The surface covered by this nanobody was a largely helical patch on a LuxR C-terminal-related transcriptional regulator from Dyadobacter. Leucines and phenylalanines lay there among charged side chains, with loops alongside. All structures and effects on binding described here were computed, not measured.

Target sequence: MPDFTESEENASLSDSPVTELTFREWEVLLLISEDRGNKDIAVITSLKIESIRSMRNRIGDKLMLKGHNTLAQFARQHRRALRQLFQVLFLPRRCQ

Starting binder: QVQLQESGGGLVQAGGSLRLSCAASGRIDGSYIMGWFRKAPGKEREFVAAIYWGIGETYYADSVKGRFAFSRDNAKNTVYLQMNSLKPEDTAVYYCVAGKPDGRMSISESDYDYWGQGTQVTVSS

Here is the predicted structure of the unmutated complex.
């Protein structure tokens, strides 16, 4: 049964607590999905590079992503879906 | 702290185009949302468009969606509103705005702390 390996990658989109990330965590996640390195992210967000590293660890923990480079791989793999979910979470709602 | 200077307004025929610019003095970081509001005579100010400075995500009022395009140039600390297919109803004073509404994109004036002086756009029929 390969489902728990596939589930880790796919569950990050359907079952993952990405909806509970903070705006700053989302900002970092989206920039990672654009293949930005930590230096670029720090400049763009005006956060210290140490803060970026801490946030990446926290995001990875919240999304239950284990192993080297799994956050970056997840972000790039799901770039479009993450951007769409960000819009649902942070842009004005149509029914408002 | 942050001062905003609009330019690019003017008189144009219906169907025409204008590009508004807004230069920010001071440092704008990724936590800022930049935007445009407009005020037509006898009407309340209304939201036009906004952009997240850091991630570049945009949002448009329905009345301008598909006709206006919002963009940024981080190196020049400047945002641009390209206005195409202009209608007489677009006639207004356009205000550049900036704020940090705790990450949420907002259409409310009160969430934007910094306002430019405004630039007049007049669209003749």
């Amino acid at each position: 049964m390969p489902d728990f390996t596939e589930s880790e990658e796919n569950a990050s989109l359907s079952d993952s607590p990405v909806t509970e990330l903070t705006f700053r965590e989302w900002e970092v996640l989206l920039l990672i999905s654009e293949d930005r390195g930590n230096k670029d992210i720090a400049v763009i967000t005006s956060l210290k590079i140490e803060s970026i590293r801490s946030m990446r660890n926290r995001i990875g923990d919240k999304l239950m992503l284990k192993g080297h480079n799994t956050l970056a791989q997840f972000a790039r793999q799901h770039r479009r879906a993450l951007r769409q979910l960000f819009q649902v979470l942070f842009l004005p709602r149509r029914c408002q | 702290q942050v001062q905003l200077q609009e330019s690019g307004g003017g008189l144009v025929q219906a169907g025409g185009s204008l590009r508004l610019s807004c230069a920010a003095s001071g440092r704008i970081d990724g936590s800022y949302i930049m935007g445009w509001f407009r005020k037509a005579p006898g009407k309340e100010r209304e939201f036009v468009a906004a952009i997240y400075w850091g991630i570049g995500e945009t949002y448009y009022a329905d009345s301008v969606k598909g006709r206006f395009a919002f963009s940024r140039d981080n190196a020049k600390n400047t945002v641009y509103l390209q206005m195409n297919s202009l209608k007489p109803e677009d006639t207004a004073v356009y205000y550049c705005v900036a704020g940090k509404p705790d990450g949420r994109m907002s259409i409310s004036e009160s969430d934007y702390d910094y306002w430019g002086q405004g630039t007049q756009v007049t669209v003749s029929s």

Numbering ran sequentially along each chain, not by an antibody scheme. At the start, the binder's CDR1 touched target Arg24 and Ser46, CDR2 lay across target Phe23, Glu27, Leu31, Arg83, Phe86, Gln87 and Leu91, and CDR3 met target Phe90 to Pro92. Each variant was made from, and compared with, the best design so far, called the parent.

## Variant 1: p.Ser31Tyr/p.Gly54Ala

Binder Ser31 in CDR1 rested against target Arg24, while Gly54 in CDR2 only grazed target Glu27, Leu31 and Ile44. The predicted binding verdict was an improvement, and this variant became the parent. Tyr31 and Ala54 kept the same partners, so the contacts did not explain the gain. Alanine may have stiffened the loop, but neither change was tested alone.

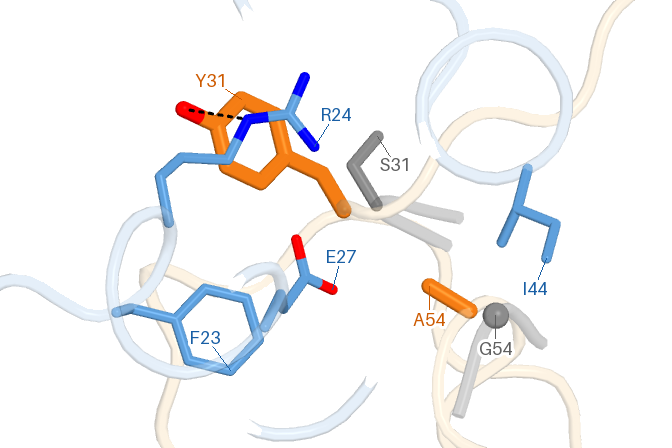
The p.Ser31Tyr/p.Gly54Ala changes, with old side chains in gray, new ones in orange, and target Phe23, Arg24, Glu27 and Ile44 in blue. Each close-up shows one of several predicted models, with close polar atoms joined by dashes; the text counts only contacts that most of the models share.

## Variant 2: p.Gly56Gln/p.Met105Phe

Binder Gly56 had no lasting partner; Met105 in CDR3 lay on target Leu91 and Pro92 and shared a backbone hydrogen bond with Phe90. With these changes, the binder was predicted to bind far more loosely. Phe105 kept those contacts and Gln56 found none, but binder Tyr59 left target Pro92. A rigid ring or the loss of a flexible glycine may have disturbed nearby packing.

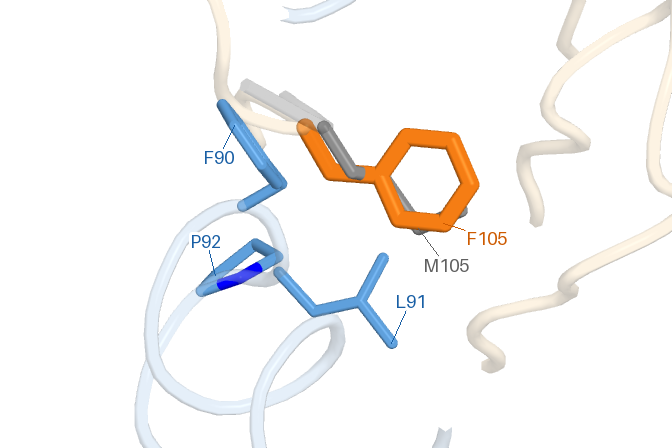
The p.Met105Phe change beside target Phe90, Leu91 and Pro92.

## Variant 3: p.Gly30Ser/p.Tyr31Asp

In CDR1, Gly30 brushed target Glu27, Ile44 and Thr45, and Tyr31 leaned on target Arg24. This form of the binder gripped much less tightly in the model. Ser30 added hydrogen bonds to target Arg24 and the Thr45 backbone, and binder Asp31 still touched Arg24. Placing an acid near target Glu27 may have cost more than the new bonds returned.

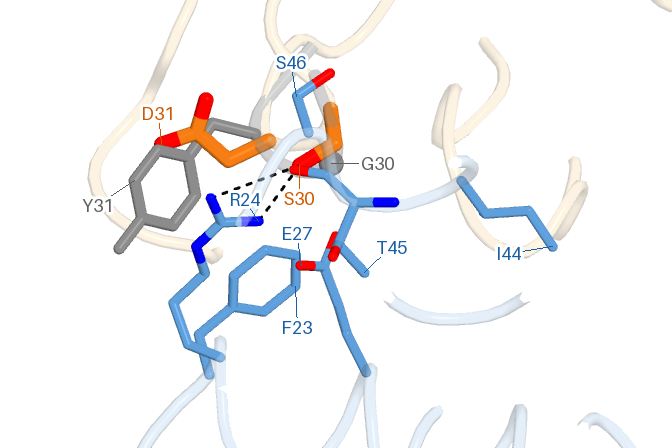
The p.Gly30Ser/p.Tyr31Asp changes with target Arg24, Glu27, Ile44 and Thr45.

## Variant 4: p.Tyr31Leu/p.Ile55Asn

Binder Tyr31 touched target Arg24. Ile55 in CDR2 nestled among target Glu27, Leu30, Leu31 and Phe86, its backbone hydrogen-bonded to Arg83. The computed verdict was much worse binding. No reliable pose emerged, so new contacts could not be read. A polar amide plausibly suited this greasy patch poorly, though Leu31 may have contributed.

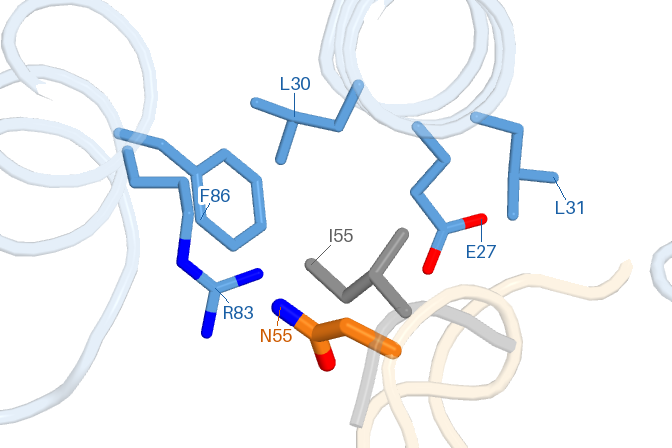
The p.Ile55Asn change with target Glu27, Leu30, Leu31, Arg83 and Phe86.

## Variant 5: p.Tyr31Ala/p.Gly56Tyr/p.Arg104Ile

Binder Tyr31 met target Arg24, and Gly56 had no steady contact. Arg104 in CDR3 hydrogen-bonded to the backbone of target Leu89 and lay against Phe90. For this trio, far looser binding was predicted. The binder could not be placed with confidence. Isoleucine cannot donate arginine's side-chain hydrogen bond, but any of the changes could have been responsible.

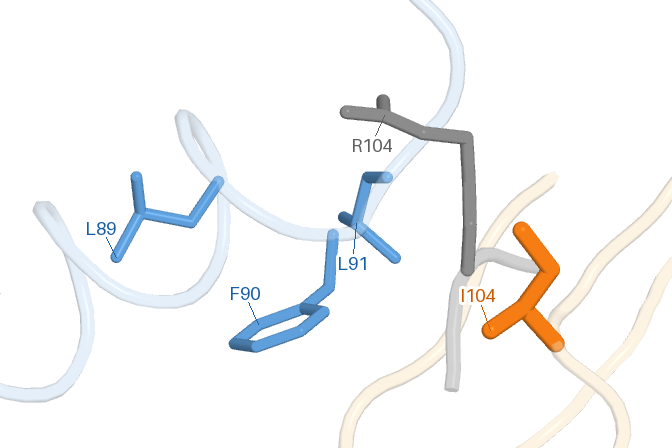
The p.Arg104Ile change, laid onto the parent's pose, near target Leu89, Phe90 and Leu91.

## Variant 6: p.Gly30Ser/p.Ile55Thr

Binder Gly30 skimmed target Glu27, Ile44 and Thr45, while Ile55 occupied the patch around target Leu30 and Phe86. The resulting form was expected to grip far less tightly. Its pose was uncertain. Threonine is branched like isoleucine, but its hydroxyl may have been costly to bury; Ser30 had also appeared in an earlier losing variant.

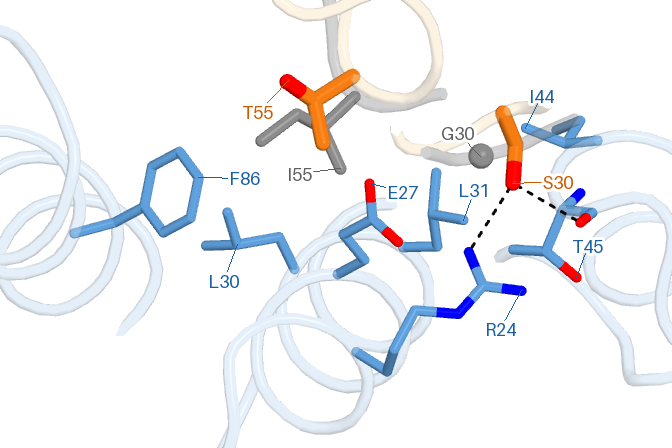
The p.Gly30Ser/p.Ile55Thr changes with target Glu27, Leu30, Leu31, Thr45 and Phe86.

## Variant 7: p.Glu57Ile/p.Thr58Ala

In CDR2, Glu57 formed a salt bridge with target Arg83, hydrogen-bonded to Gln87 and pressed against Phe86, Gln87 and Leu91. Binder Thr58 scarcely reached Leu91. The modelled verdict was improved binding, and both changes were carried forward. Ile57 packed against all the glutamate's partners, Ala58 remained marginal, and the backbone of binder Tyr60 gained a hydrogen bond to target Arg94. Nonpolar packing probably outweighed the salt bridge, since partly burying a charge is costly, although Ala58 could have shared the credit.

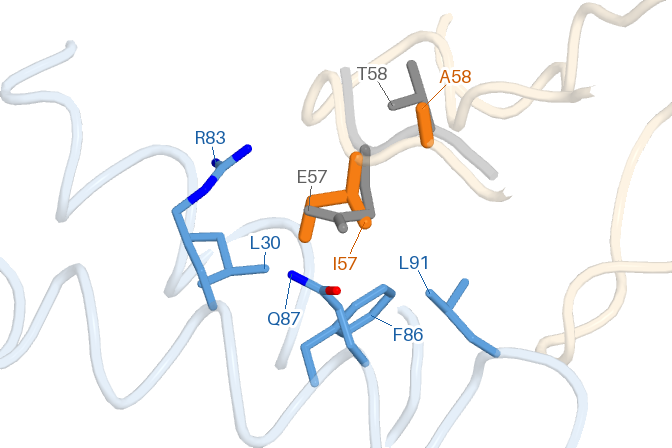
The p.Glu57Ile/p.Thr58Ala changes beside target Arg83, Phe86, Gln87 and Leu91.

## Variant 8: p.Ala54Tyr/p.Ile55Asp

Binder Ala54 lightly touched target Glu27, Leu31 and Ile44, and Ile55 sat on target Glu27, Leu30, Leu31 and Phe86. With this pair, binding was computed to be far looser. No dependable pose was found. Aspartate would have brought charge to a nonpolar patch beside an acid, and tyrosine may have lacked room.

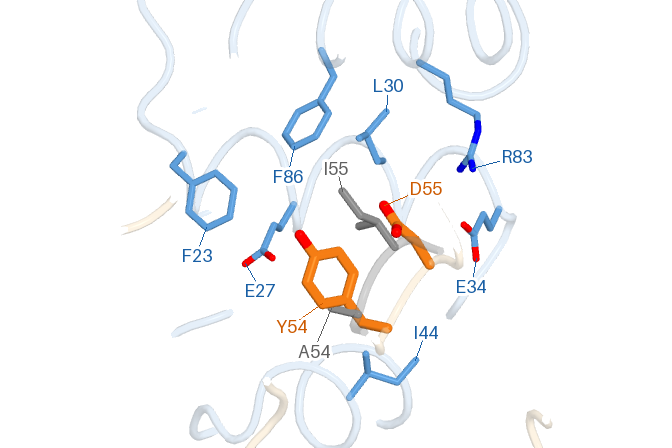
The p.Ala54Tyr/p.Ile55Asp changes, laid onto the parent's pose, with target Glu27, Leu30, Ile44 and Phe86.

## Variant 9: p.Tyr31Thr/p.Ile57Phe

In this parent, Tyr31 contacted target Arg24 and Glu27, and Ile57 contacted target Arg83, Phe86, Gln87 and Leu91. The new form had a much weaker predicted grip. Thr31 retained only Arg24, and Phe57 traded target Leu91 for Leu30. Binder Arg104 bonded to the target's Leu91 backbone but approached the like charge of Arg93. The larger ring may have shifted the fit.

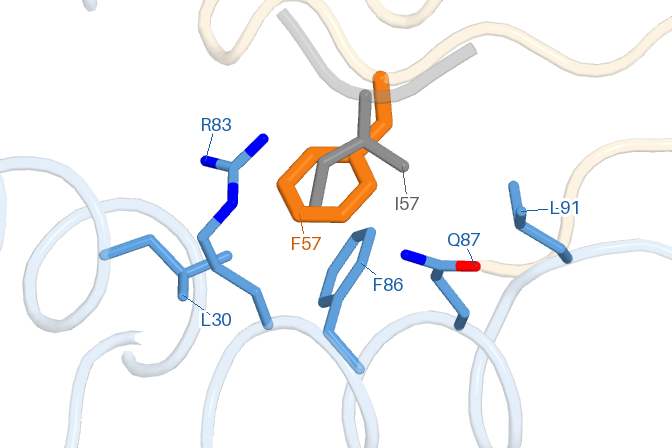
The p.Ile57Phe change among target Leu30, Arg83, Phe86, Gln87 and Leu91.

## Variant 10: p.Ala54His/p.Ile57Asp/p.Gly103Phe

Binder Ala54 grazed target Glu27, Leu31 and Ile44; Ile57 covered the area around target Phe86; and Gly103 in CDR3 brushed target Phe23 and Phe90. The verdict was a large predicted loss of binding. Without a trustworthy pose the cause stayed open, but aspartate removed a hydrophobic side chain, and either new ring might have crowded the interface.

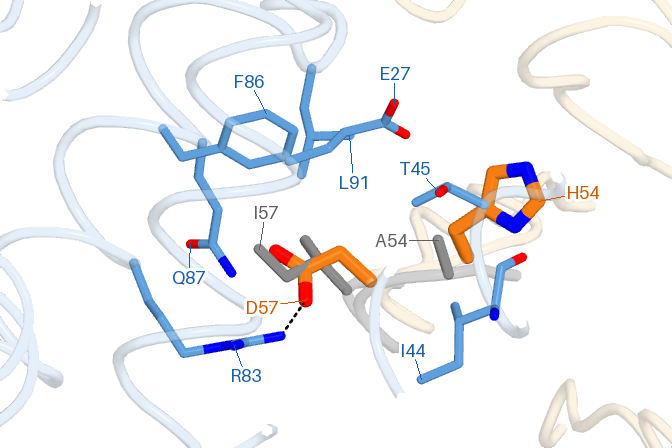
The p.Ala54His/p.Ile57Asp changes with target Glu27, Ile44, Arg83, Phe86 and Gln87.

## Variant 11: p.Asp29Ser/p.Arg104Ile

Asp29 in CDR1 lay against target Ser46, and binder Arg104 hydrogen-bonded to the target's Leu89 backbone. Here the binder was predicted to bind more loosely. Ser29 made a backbone hydrogen bond to Ser46, while Ile104 hardly reached target Phe90. Losing the arginine's bond was a plausible cause, though not an isolated one.

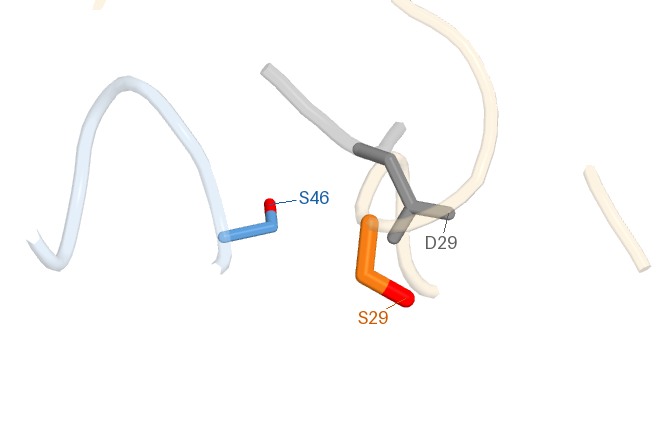
The p.Asp29Ser change next to target Ser46.

## Variant 12: p.Tyr31Asn/p.Tyr59Val

Binder Tyr31 rested on target Arg24 and Glu27. Tyr59 in CDR2 spanned target Leu91, Pro92 and Arg94, hydrogen-bonding to the last. This form gripped far less tightly in the prediction. Asn31 hydrogen-bonded to Arg24, but Val59 merely skimmed target Pro92 and Cys95. Valine was probably too short to cover this loop, and it lacked a hydroxyl.

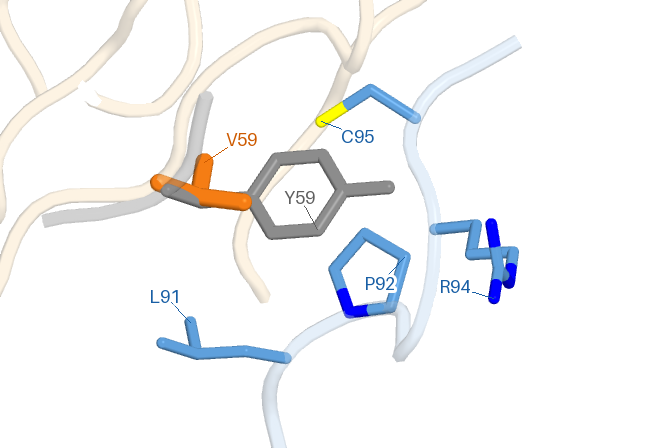
The p.Tyr59Val change with target Leu91, Pro92, Arg94 and Cys95.

## Variant 13: p.Tyr52Phe/p.Ile55Val

Tyr52 in CDR2 touched target Phe23, Phe86 and Leu91 and hydrogen-bonded to the Phe90 backbone; binder Ile55 touched target Glu27, Leu30, Leu31 and Phe86. The computed verdict was roughly steady binding, and the parent was retained. Phe52 replaced the bond to Phe90 with packing, and Val55 gave up only Leu31. Elsewhere, binder Arg104 gained contacts with target Leu91 and Arg93, while some with Arg94 were lost. Both changes apparently preserved enough nonpolar surface.

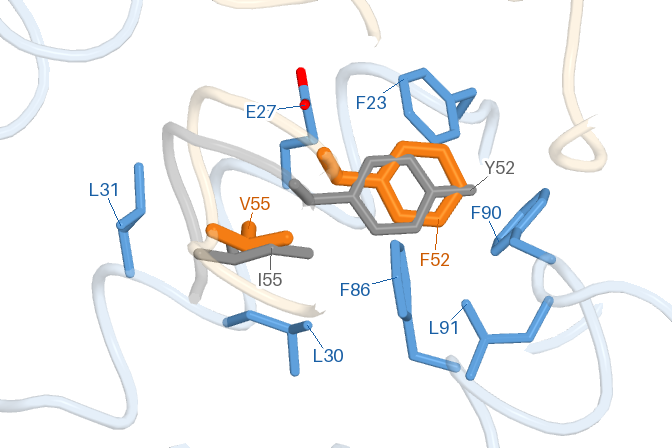
The p.Tyr52Phe/p.Ile55Val changes with target Phe23, Leu30, Leu31, Phe86 and Phe90.

## Variant 14: p.Ala54Lys/p.Arg104Tyr

Binder Ala54 sat just within reach of target Glu27, Leu31 and Ile44, and Arg104 bonded to the target's Leu89 backbone. For these changes, the model indicated far looser binding. It gave no firm pose, and so no evidence that lysine paired with Glu27. Crowding at binder position 54 or the missing arginine could have explained the loss.

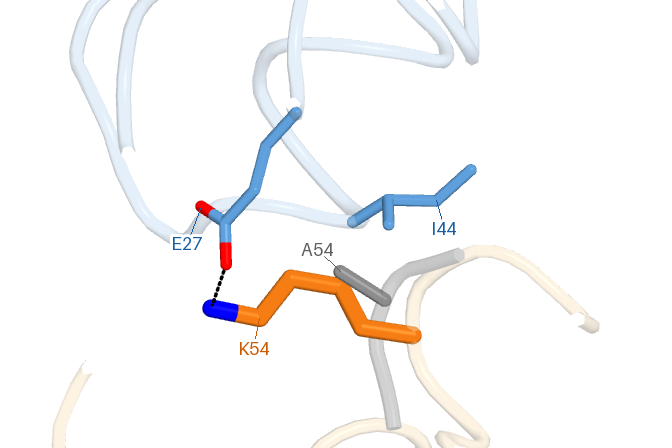
The p.Ala54Lys change with target Glu27 and Ile44.

## Variant 15: p.Tyr31Ser/p.Ile55Val/p.Pro101Thr

Binder Tyr31 lay on target Arg24 and Glu27, Ile55 on target Glu27, Leu30, Leu31 and Phe86, and Pro101 in CDR3 just brushed target Phe23. This form was predicted to grip more tightly and became the parent.

Ser31 hydrogen-bonded to target Arg24 and Glu27 and touched Phe23. Val55 released target Leu31 but made a backbone hydrogen bond to Arg83, while Thr101 stayed peripheral. In the binder's framework, Arg72 gained a salt bridge with target Glu34, and Asn74 bonded to target Arg36 and packed against Ile44. Binder Ile57 lost target Leu91, and CDR3 lost its hydrogen bonds to target Leu89 and Phe90. The smaller side chains may together have let the binder settle toward the helix bearing Glu27.

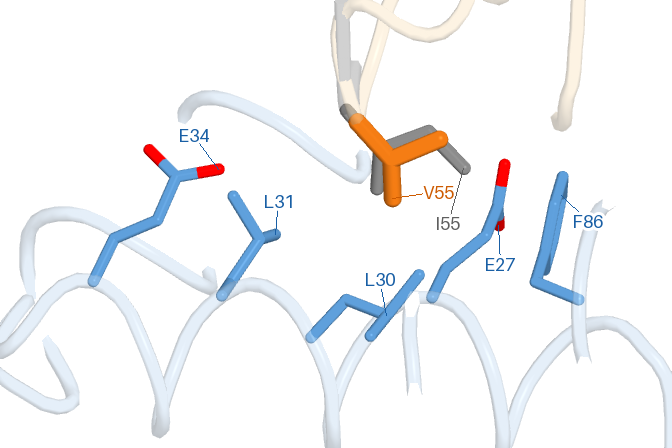
The p.Ile55Val change beside target Glu27, Leu30, Leu31, Glu34 and Phe86.

## Variant 16: p.Ala54Gly/p.Val55Ile

Binder Ala54 now pressed on target Glu27, and Val55 met target Glu27, Leu30, Phe86 and, through its backbone, Arg83. The predicted verdict on restoring both starting residues was much worse binding. Gly54 made only faint contact, Ile55 regained target Leu31 but lost the Arg83 bond, and binder Ser31 lost target Phe23, Arg24 and Glu27. Backbone bonds gained elsewhere did not compensate. The alanine and valine pair seemed to help position CDR1.

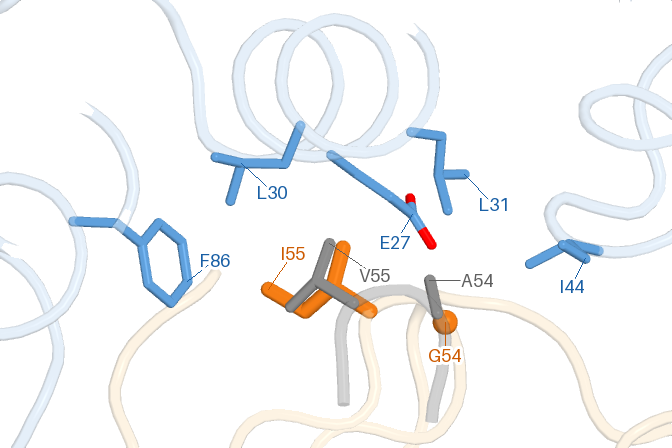
The p.Ala54Gly/p.Val55Ile changes with target Glu27, Leu30, Leu31, Ile44 and Phe86.

## Variant 17: p.Tyr52Met/p.Ile57Val

Binder Tyr52 contacted target Phe23, Phe86, Leu91 and the Phe90 backbone, while Ile57 lay against target Arg83, Phe86 and Gln87. With this pair, far looser binding was expected. Met52 kept only Phe23 and Phe86, Val57 exchanged Arg83 for Leu91, and binder Ser31 again lost its partners. Reduced packing in CDR2 may have altered how the whole binder sat.

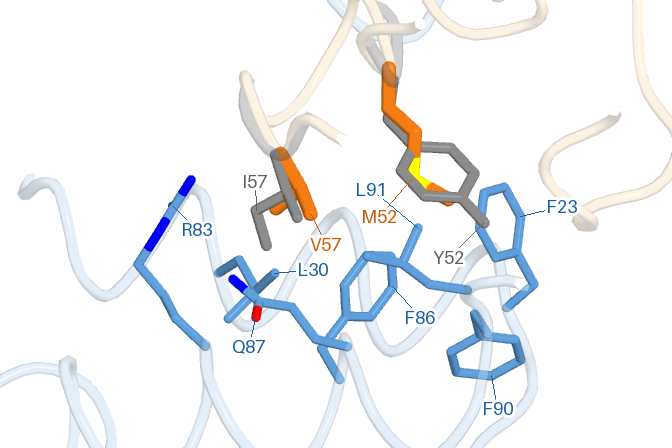
The p.Tyr52Met/p.Ile57Val changes with target Phe23, Arg83, Phe86, Gln87, Phe90 and Leu91.

## What the predictions favored

Variant 15 was the best design, with a confidently modelled interface and far better predicted binding than the start. It carried p.Gly54Ala/p.Ile55Val/p.Glu57Ile/p.Thr58Ala/p.Pro101Thr, position 31 having returned to serine.

Final binder: QVQLQESGGGLVQAGGSLRLSCAASGRIDGSYIMGWFRKAPGKEREFVAAIYWAVGIAYYADSVKGRFAFSRDNAKNTVYLQMNSLKPEDTAVYYCVAGKTDGRMSISESDYDYWGQGTQVTVSS

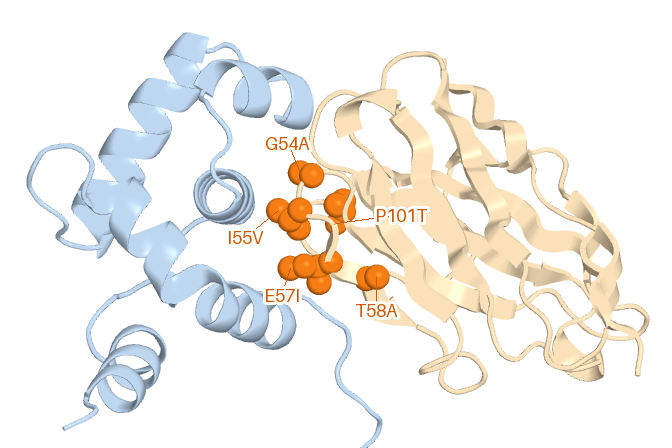
The final complex, with the target in pale blue, the binder in pale orange and side chains differing from the start as orange spheres.

The predictions favored a closely fitted, hydrophobic CDR2 around target Phe86. On the binder, that meant an aromatic ring at 52, a small alanine at 54, valine or isoleucine at 55 (valine in the best design), isoleucine at 57, and tyrosine at 59 reaching the target's Leu91 to Arg94 loop, where binder Met105 also packed.

Polar contacts surrounded this core: binder Ser31 with target Arg24 and Glu27, and framework Asp62, Arg72 and Asn74 with target Arg94, Glu34 and Arg36, respectively. The serine's bonds appeared to depend on the fit of CDR2.

The predictions disfavored variants with bulk at binder position 54, polar residues at 55, phenylalanine, valine or aspartate at 57, a short side chain at 59, or a replacement for Arg104. Every variant combined changes, so these preferences remained inferences, best supported where the pattern recurred, as at 54 and 55.